# Reshaping a nanobody against a Bodo saltans heat shock protein

Our target is a putative heat shock protein 20 from Bodo saltans, possibly just one domain of it: MKQMGGSSRYFAMTSSGWQPTTDVVQSERGYRVVTDLAGVKKDDIDVTMENNKLCISGNRPLPEWAQKDHSIVMNERGYGRFERCLQLPNAVQESTLRAALSDGVLEVTMDKIPTTTANTVRGANHIKID

Our starting binder is this nanobody: EVQLVESGGGLVQPGGSLRLSCAASGRTSSIKVMAWFRQAPGQEREFVAGINFVFDSTLYADSVRGRFTNSRDNSKNTLYLQMNSLRAEDTAVYYCAAARRASGKISPEPSSYDYWGQGTLVTVSS

Folding the sequences together gives this model.
Amino acid sequence: MKQMGGSSRYFAMTSSGWQPTTDVVQSERGYRVVTDLAGVKKDDIDVTMENNKLCISGNRPLPEWAQKDHSIVMNERGYGRFERCLQLPNAVQESTLRAALSDGVLEVTMDKIPTTTANTVRGANHIKID
Amino acid sequence: EVQLVESGGGLVQPGGSLRLSCAASGRTSSIKVMAWFRQAPGQEREFVAGINFVFDSTLYADSVRGRFTNSRDNSKNTLYLQMNSLRAEDTAVYYCAAARRASGKISPEPSSYDYWGQGTLVTVSS
Repeated sequence: MKQMGGSSRYFAMTSSGWQPTTDVVQSERGYRVVTDLAGVKKDDIDVTMENNKLCISGNRPLPEWAQKDHSIVMNERGYGRFERCLQLPNAVQESTLRAALSDGVLEVTMDKIPTTTANTVRGANHIKID
Repeated sequence: EVQLVESGGGLVQPGGSLRLSCAASGRTSSIKVMAWFRQAPGQEREFVAGINFVFDSTLYADSVRGRFTNSRDNSKNTLYLQMNSLRAEDTAVYYCAAARRASGKISPEPSSYDYWGQGTLVTVSS
């Protein structure tokens, strides 16, 4: 599973509950994580970043119509709690973490820590504050 | 560790204005939500206003909506509470609080906050 270039770090994904479909893209600047959460309210979504691991979690409750006087014919949608966590191979600047929910799609963005200057300035912009 | 220091409290007449500041230091890049709480003598801490930096959203208690404005200076890691049209019932110790988790909902519960300042007294009296 190692990649060329001497690095052995890989993306790792863990999930619990139902699993919303998710795309992850990257550039030299950072990561964009795009997750389908139709019917999930912003207030029911948590986004966390610890130890360079992004976690998206929340709840999609059963709608009222699904709870009464209906027999199931097909049930492909996930309901209830969900959590998806993504271990990121590159270090990120946590202060740049942003999230937006629009049209049932959650977009999470964050910037990578620049790697062009070893040993000197990596944390100067983000680690030492006051 | 994150440290929060409030300033700007004092004595003000009803109808007056006051601006509180909360300076954050230490590992402030981990902070995702900042909020103001207040506590009058003999009462529990009450949520006043909050800002979520990840979802770029705000929440105000009904009792202060339209009179108080919460804002942040990103470059200085400082949270401000502009308090206008002050009333006697706004008299309290005001606390700054911060959380490392970014819920889409800004929590009004003190238990949701990881770091707390020491407080600054605001007295509204004629």

We number each chain sequentially, without an antibody numbering scheme. Nothing here is measured in a lab: both the structures and the verdicts come from prediction.

Let's look at the site. One side is a target strand running from Ile45 to Glu50, with Lys42 and Asp43 in the loop before it. The other side comprises Glu94 and Ser95 in a helix, Leu97 in a loop, and the strand residues Arg98, Ala99 and Leu106.

The nanobody's CDR3 lies along the first strand, pairing backbones through Ala102 and Gly104, while its Ser103 hydrogen-bonds to target Asp46. CDR2 supplies Val54 and Phe55, the latter resting against target Lys42, Val47 and Ala99. In CDR1, Lys32 forms a salt bridge with target Glu94.

At each step we alter the best design so far, the parent, and compare the variant with it.

## Step 1: G104E

G104E, in CDR3, appears to compromise predicted binding severely. The parent's Gly104 makes a backbone hydrogen bond with target Ile45, whereas the glutamate variant cannot be placed on the target with confidence. Glycine may allow a close approach or a backbone shape that glutamate cannot manage. The added negative charge, near target Asp43 and Asp46, could also hurt. We keep glycine.

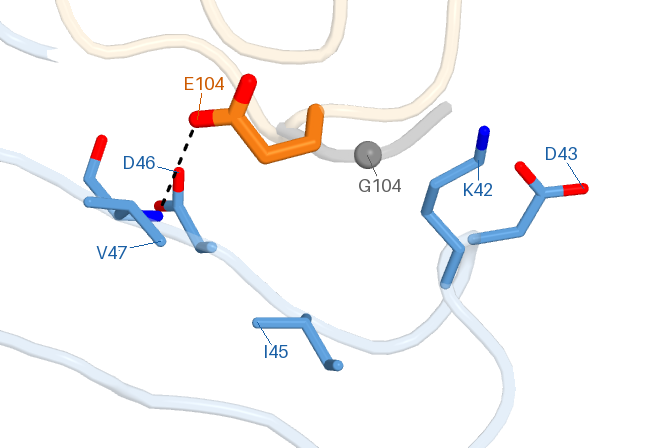
G104E beside target Asp43, Ile45 and Asp46, with the old residue in gray, the new side chain in orange and target residues in blue. Dashes in these pictures mark polar contacts in a single prediction; the text counts only contacts that most of the models share.

## Step 2: A102L

The A102L variant's modelled grip is far looser than the parent's. Ala102, in the same CDR3 stretch, pairs its backbone with target Val47. With leucine, no reliable arrangement of the complex emerges. Backbone pairing needs the chains close together, and a bulky, branched side chain plausibly holds them apart. Alanine stays.

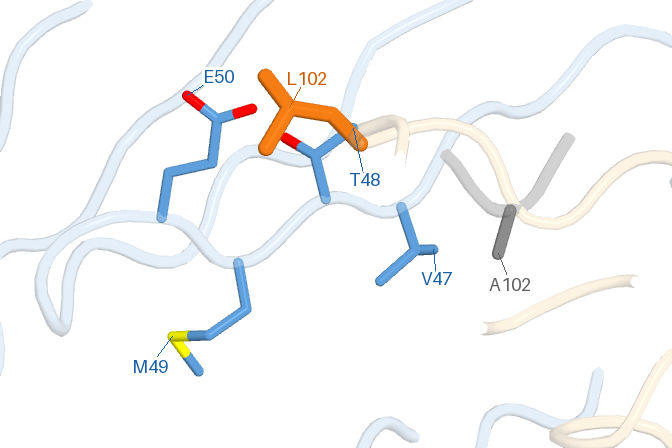
A102L near target Val47, Thr48 and Met49, with the variant laid onto the parent's pose.

## Step 3: K32Y

With K32Y, in CDR1, affinity is expected to increase. We give up the lysine's salt bridge to target Glu94. In exchange, Tyr32 hydrogen-bonds to the backbone of Glu94 and lies against both that residue and target Leu97. Elsewhere, binder Ser30 now touches Glu94, and binder Phe55 reaches target Leu106.

An exposed salt bridge competes with water and is often worth little. A ring that covers nonpolar surface while offering a polar tip probably suits this spot better. This variant becomes the parent.

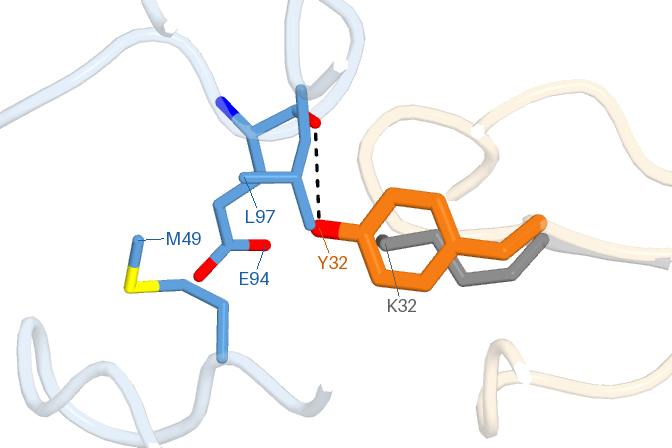
K32Y with target Met49, Glu94 and Leu97.

## Step 4: V54M

For V54M, the computed verdict on binding is strongly unfavorable. Val54 does two jobs in CDR2: it nestles against target Leu97, Arg98 and Ala99, and it makes a backbone hydrogen bond with that alanine. The methionine variant has no dependable pose. Both side chains are hydrophobic, so shape is the likely issue, since valine is compact and favors extended backbone, while methionine is long and flexible. We retain valine.

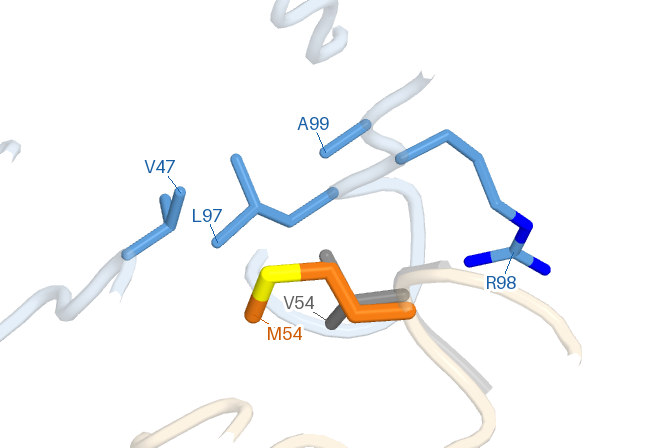
V54M with target Val47, Leu97, Arg98 and Ala99.

## Step 5: R101K

R101K, in CDR3, appears to boost binding in the model. Arg101 lies against target Asp46 and Thr48 and forms a salt bridge with the aspartate. Lys101 keeps the packing but loses the bridge, while over in CDR1, Ser29 gains a hydrogen bond to target Glu94. The local contacts don't explain the improvement, though the slimmer side chain may let the whole binder settle differently. We carry lysine forward.

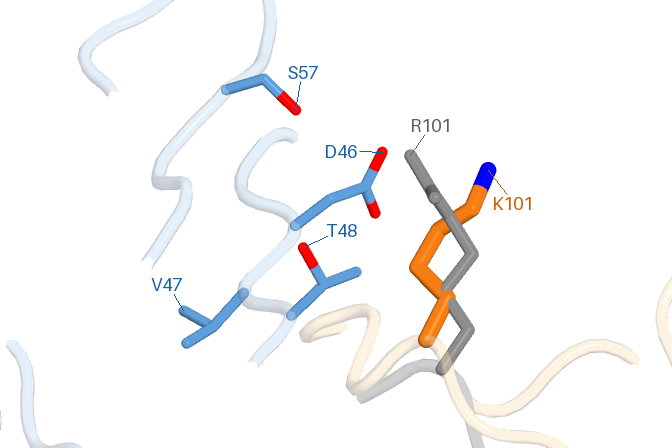
R101K with target Asp46, Val47, Thr48 and Ser57.

## Step 6: I106S

The I106S variant's predicted grip is about as tight as before. Ile106, in CDR3, has no consistent contact with the target. Serine adds a hydrogen bond to target Asp43, but the neighboring binder residue, Lys105, stops touching that same aspartate. The two changes may simply cancel, and the parent stays as it is.

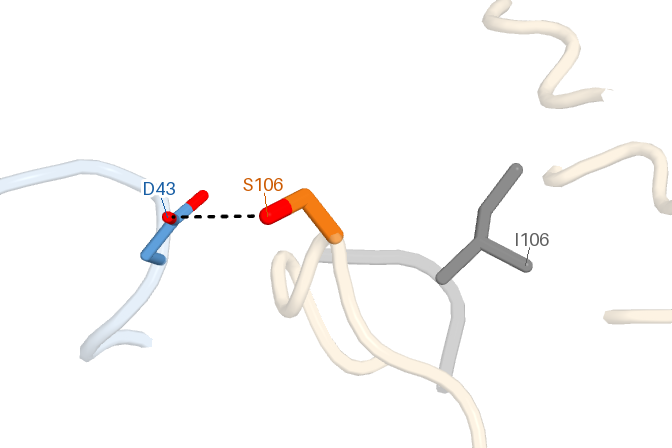
I106S near target Asp43, with the parent laid onto the variant's pose.

## Step 7: S30N

With S30N, in CDR1, we can expect affinity to rise. Ser30 rests against target Glu94. Asn30 preserves that contact and adds a hydrogen bond to the backbone of target Met49, so one residue now touches both sides of the site. The amide probably provides reach that serine lacks, without bringing a charge. This is our new parent.

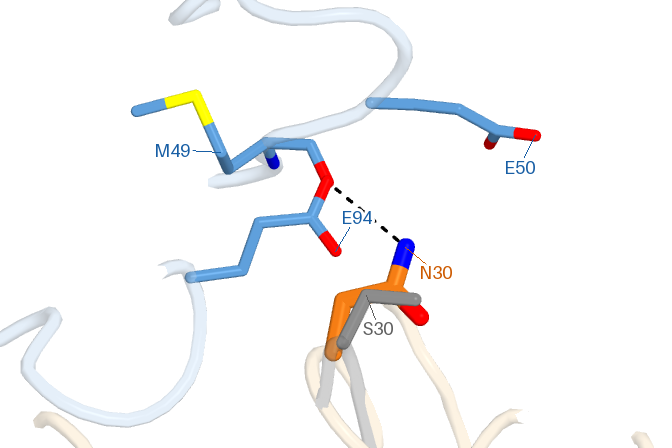
S30N with target Met49, Glu50 and Glu94.

## Step 8: T58I, A99G and I106S

Taken together, T58I, A99G and I106S receive a favorable prediction for binding. Binder positions 58, in CDR2, and 99, in CDR3, make no lasting target contact before or after. Ser106 again bonds to target Asp43 as binder Lys105 lets go of it.

That exchange was neutral by itself on an earlier parent, so the contacts leave the gain unexplained. The other replacements might influence loop shape, but we cannot credit any one of the three. All go forward.

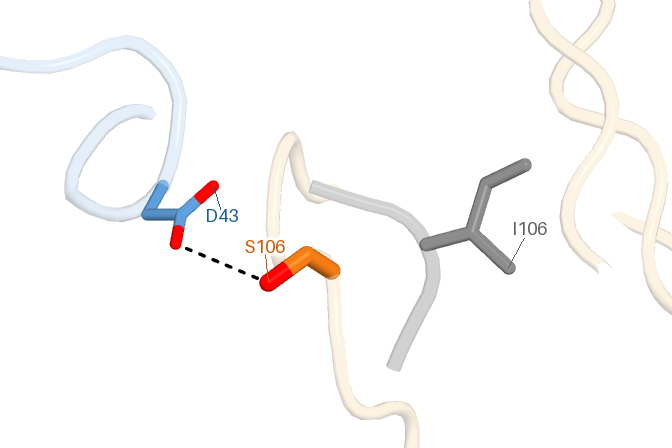
I106S, one of this step's replacements, near target Asp43, with the parent laid onto the variant's pose.

## Step 9: Y32G, K101R and A102F

Combining Y32G, K101R and A102F appears to damage predicted binding badly. In the parent, Tyr32 now touches target Met49 as well as Glu94 and Leu97, Lys101 lies on target Asp46 and Thr48, and Ala102 both bonds to and touches target Val47. The variant yields no trustworthy complex.

We have removed a ring, undone a helpful replacement and put bulk where leucine already fared poorly. Any of these could contribute, and we adopt none.

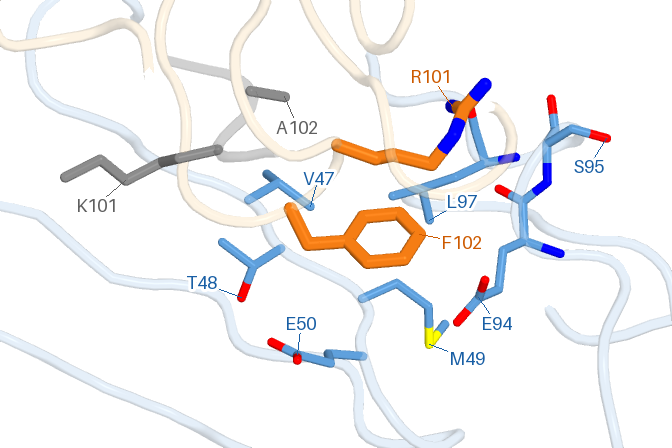
A102F and K101R amid target Val47 to Glu50, Glu94 and Leu97, with the variant laid onto the parent's pose.

## Step 10: N30D

The N30D variant's computed hold on the target is much weaker. The parent's Asn30 bonds to the backbone of target Met49 and touches Glu94, but with aspartate the binding position becomes uncertain. Aspartate has almost the same shape, yet its side chain cannot donate a hydrogen bond, and it brings negative charge near target Glu50 and Glu94. Either difference could account for the loss. Asparagine remains.

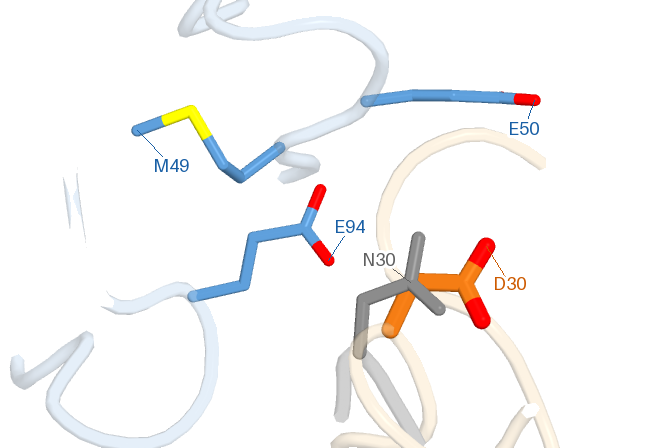
N30D near target Met49, Glu50 and Glu94, with the variant laid onto the parent's pose.

## Step 11: Y32W

With Y32W, affinity is predicted to fall sharply. Like tyrosine, Trp32 bonds to the backbone of target Glu94 and touches Met49 and Leu97. However, it trades packing against Glu94 for packing against target Thr48, and binder Asn30 loses its bond to Met49. The larger ring seems to fit at the expense of its neighbor, so we keep tyrosine.

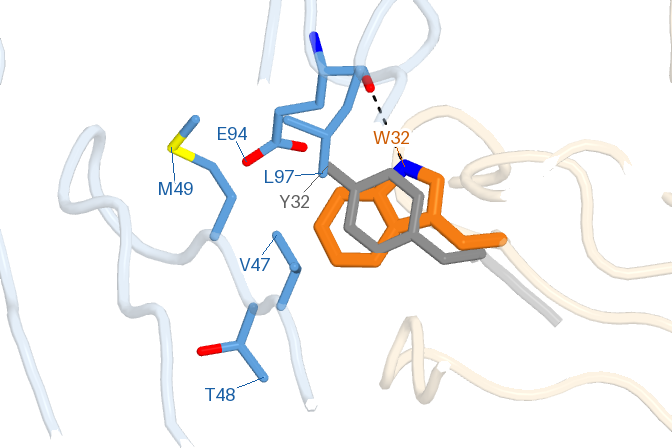
Y32W with target Thr48, Met49, Glu94 and Leu97.

## Step 12: Y32M

For Y32M, the modelled effect on binding is unfavorable, though less severe. Of tyrosine's partners on the target, Met32 retains only Leu97, and binder Asn30 loses hold of both Met49 and Glu94. A new salt bridge between binder Arg100 and target Glu50 does not make up the difference. Hydrophobic character alone seems insufficient here, and the parent stands.

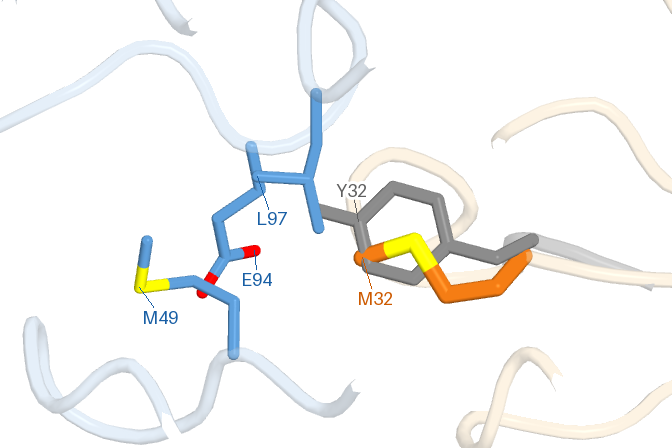
Y32M near target Met49, Glu94 and Leu97, with the parent laid onto the variant's pose.

## Step 13: Y32K

Y32K, restoring the starting residue, appears to weaken predicted binding greatly. Lys32 touches target Leu97 and recovers its salt bridge with Glu94. Further bridges link binder Arg100 to target Glu50 and binder Lys101 to target Asp46.

But look at the cost. Tyrosine's bond to the Glu94 backbone and its contact with Met49 are gone. Binder Ser29 loses its bond to Glu94 and its backbone pairing with target Ser95, and binder Asn30 releases Met49. Tyrosine probably positions CDR1 in a way that charge pairs cannot replace, and we stay with it.

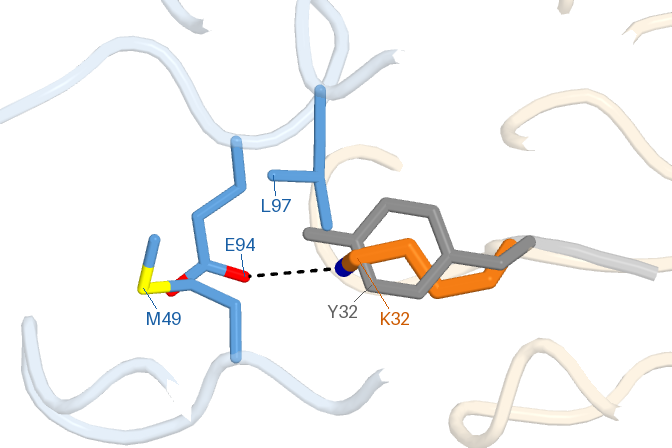
Y32K with target Met49, Glu94 and Leu97.

## Step 14: N30R

The N30R variant is expected to grip far more loosely than the parent. Arg30 still touches target Glu94 and forms salt bridges with both it and Glu50, but asparagine's bond to the Met49 backbone disappears. Since either charge fares poorly here, the position likely rewards a small, neutral side chain that can reach that backbone. We keep Asn30.

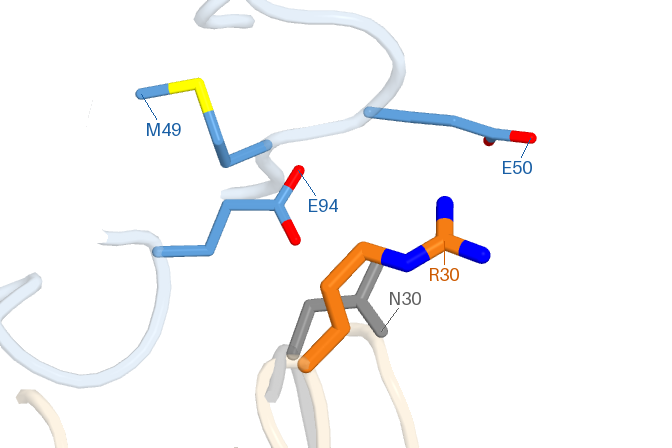
N30R with target Met49, Glu50 and Glu94.

## Step 15: V54F, S103L and G104K

With V54F, S103L and G104K together, affinity is predicted to drop steeply. The parent's Val54 sits against target Leu97 through Ala99, its Ser103 bonds to target Asp46, and its Gly104 pairs with target Ile45. The variant finds no convincing placement. All three replacements add bulk at close contacts, and leucine also removes a hydroxyl, but we cannot apportion the blame. None is kept.

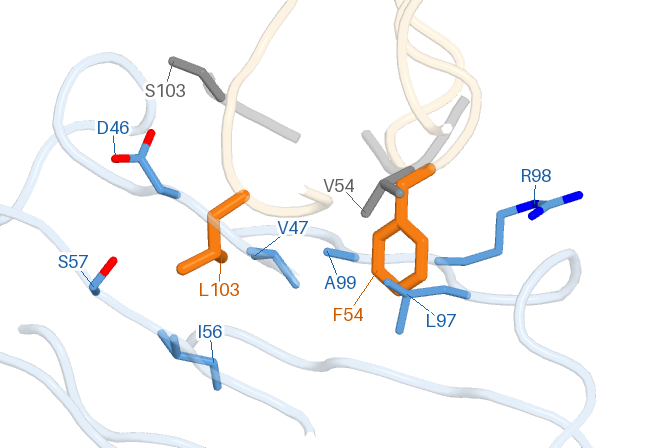
V54F and S103L near target Asp46, Val47 and Leu97 to Ala99, with the variant laid onto the parent's pose.

## The resulting design

The best design comes from step 8 and carries S30N, K32Y, T58I, A99G, R101K and I106S. Its predicted binding is far better than the starting nanobody's, and its interface is modelled with confidence.

Here is its sequence: EVQLVESGGGLVQPGGSLRLSCAASGRTSNIYVMAWFRQAPGQEREFVAGINFVFDSILYADSVRGRFTNSRDNSKNTLYLQMNSLRAEDTAVYYCAAGRKASGKSSPEPSSYDYWGQGTLVTVSS

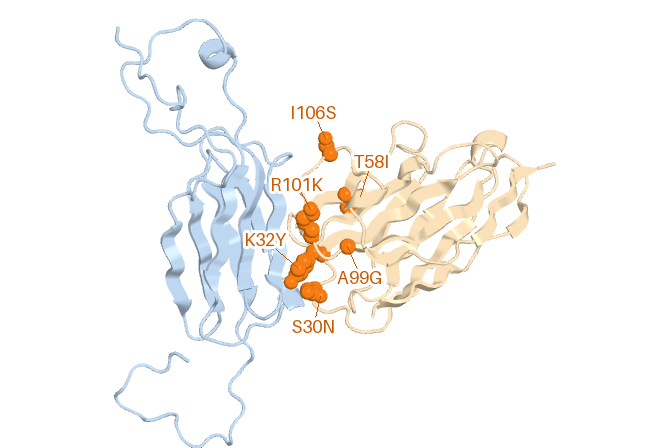
The final complex, with the target in pale blue, the binder in pale orange and the side chains that differ from the start as orange spheres.

## What this target wants

Along the target strand from Ile45 to Val47, the predictions favor close backbone pairing through small binder residues, Ala102 and Gly104, with Ser103 bonding to Asp46 between them. They prefer lysine to arginine at binder position 101. Against target Leu97 to Ala99, they favor compact Val54, accompanied by Phe55, which stays unchanged throughout.

Around target Met49 and Glu94, they favor neutral side chains that both pack and hydrogen-bond to backbone: Tyr32 and Asn30, supported by binder Ser29.

They disfavor extra bulk at binder positions 54, 102 and 104, either charge at 30, and tryptophan, methionine or lysine in place of Tyr32. Acidic as this site is, the predictions do not reward salt bridges gained at the cost of snug packing and hydrogen bonds to the target's backbone.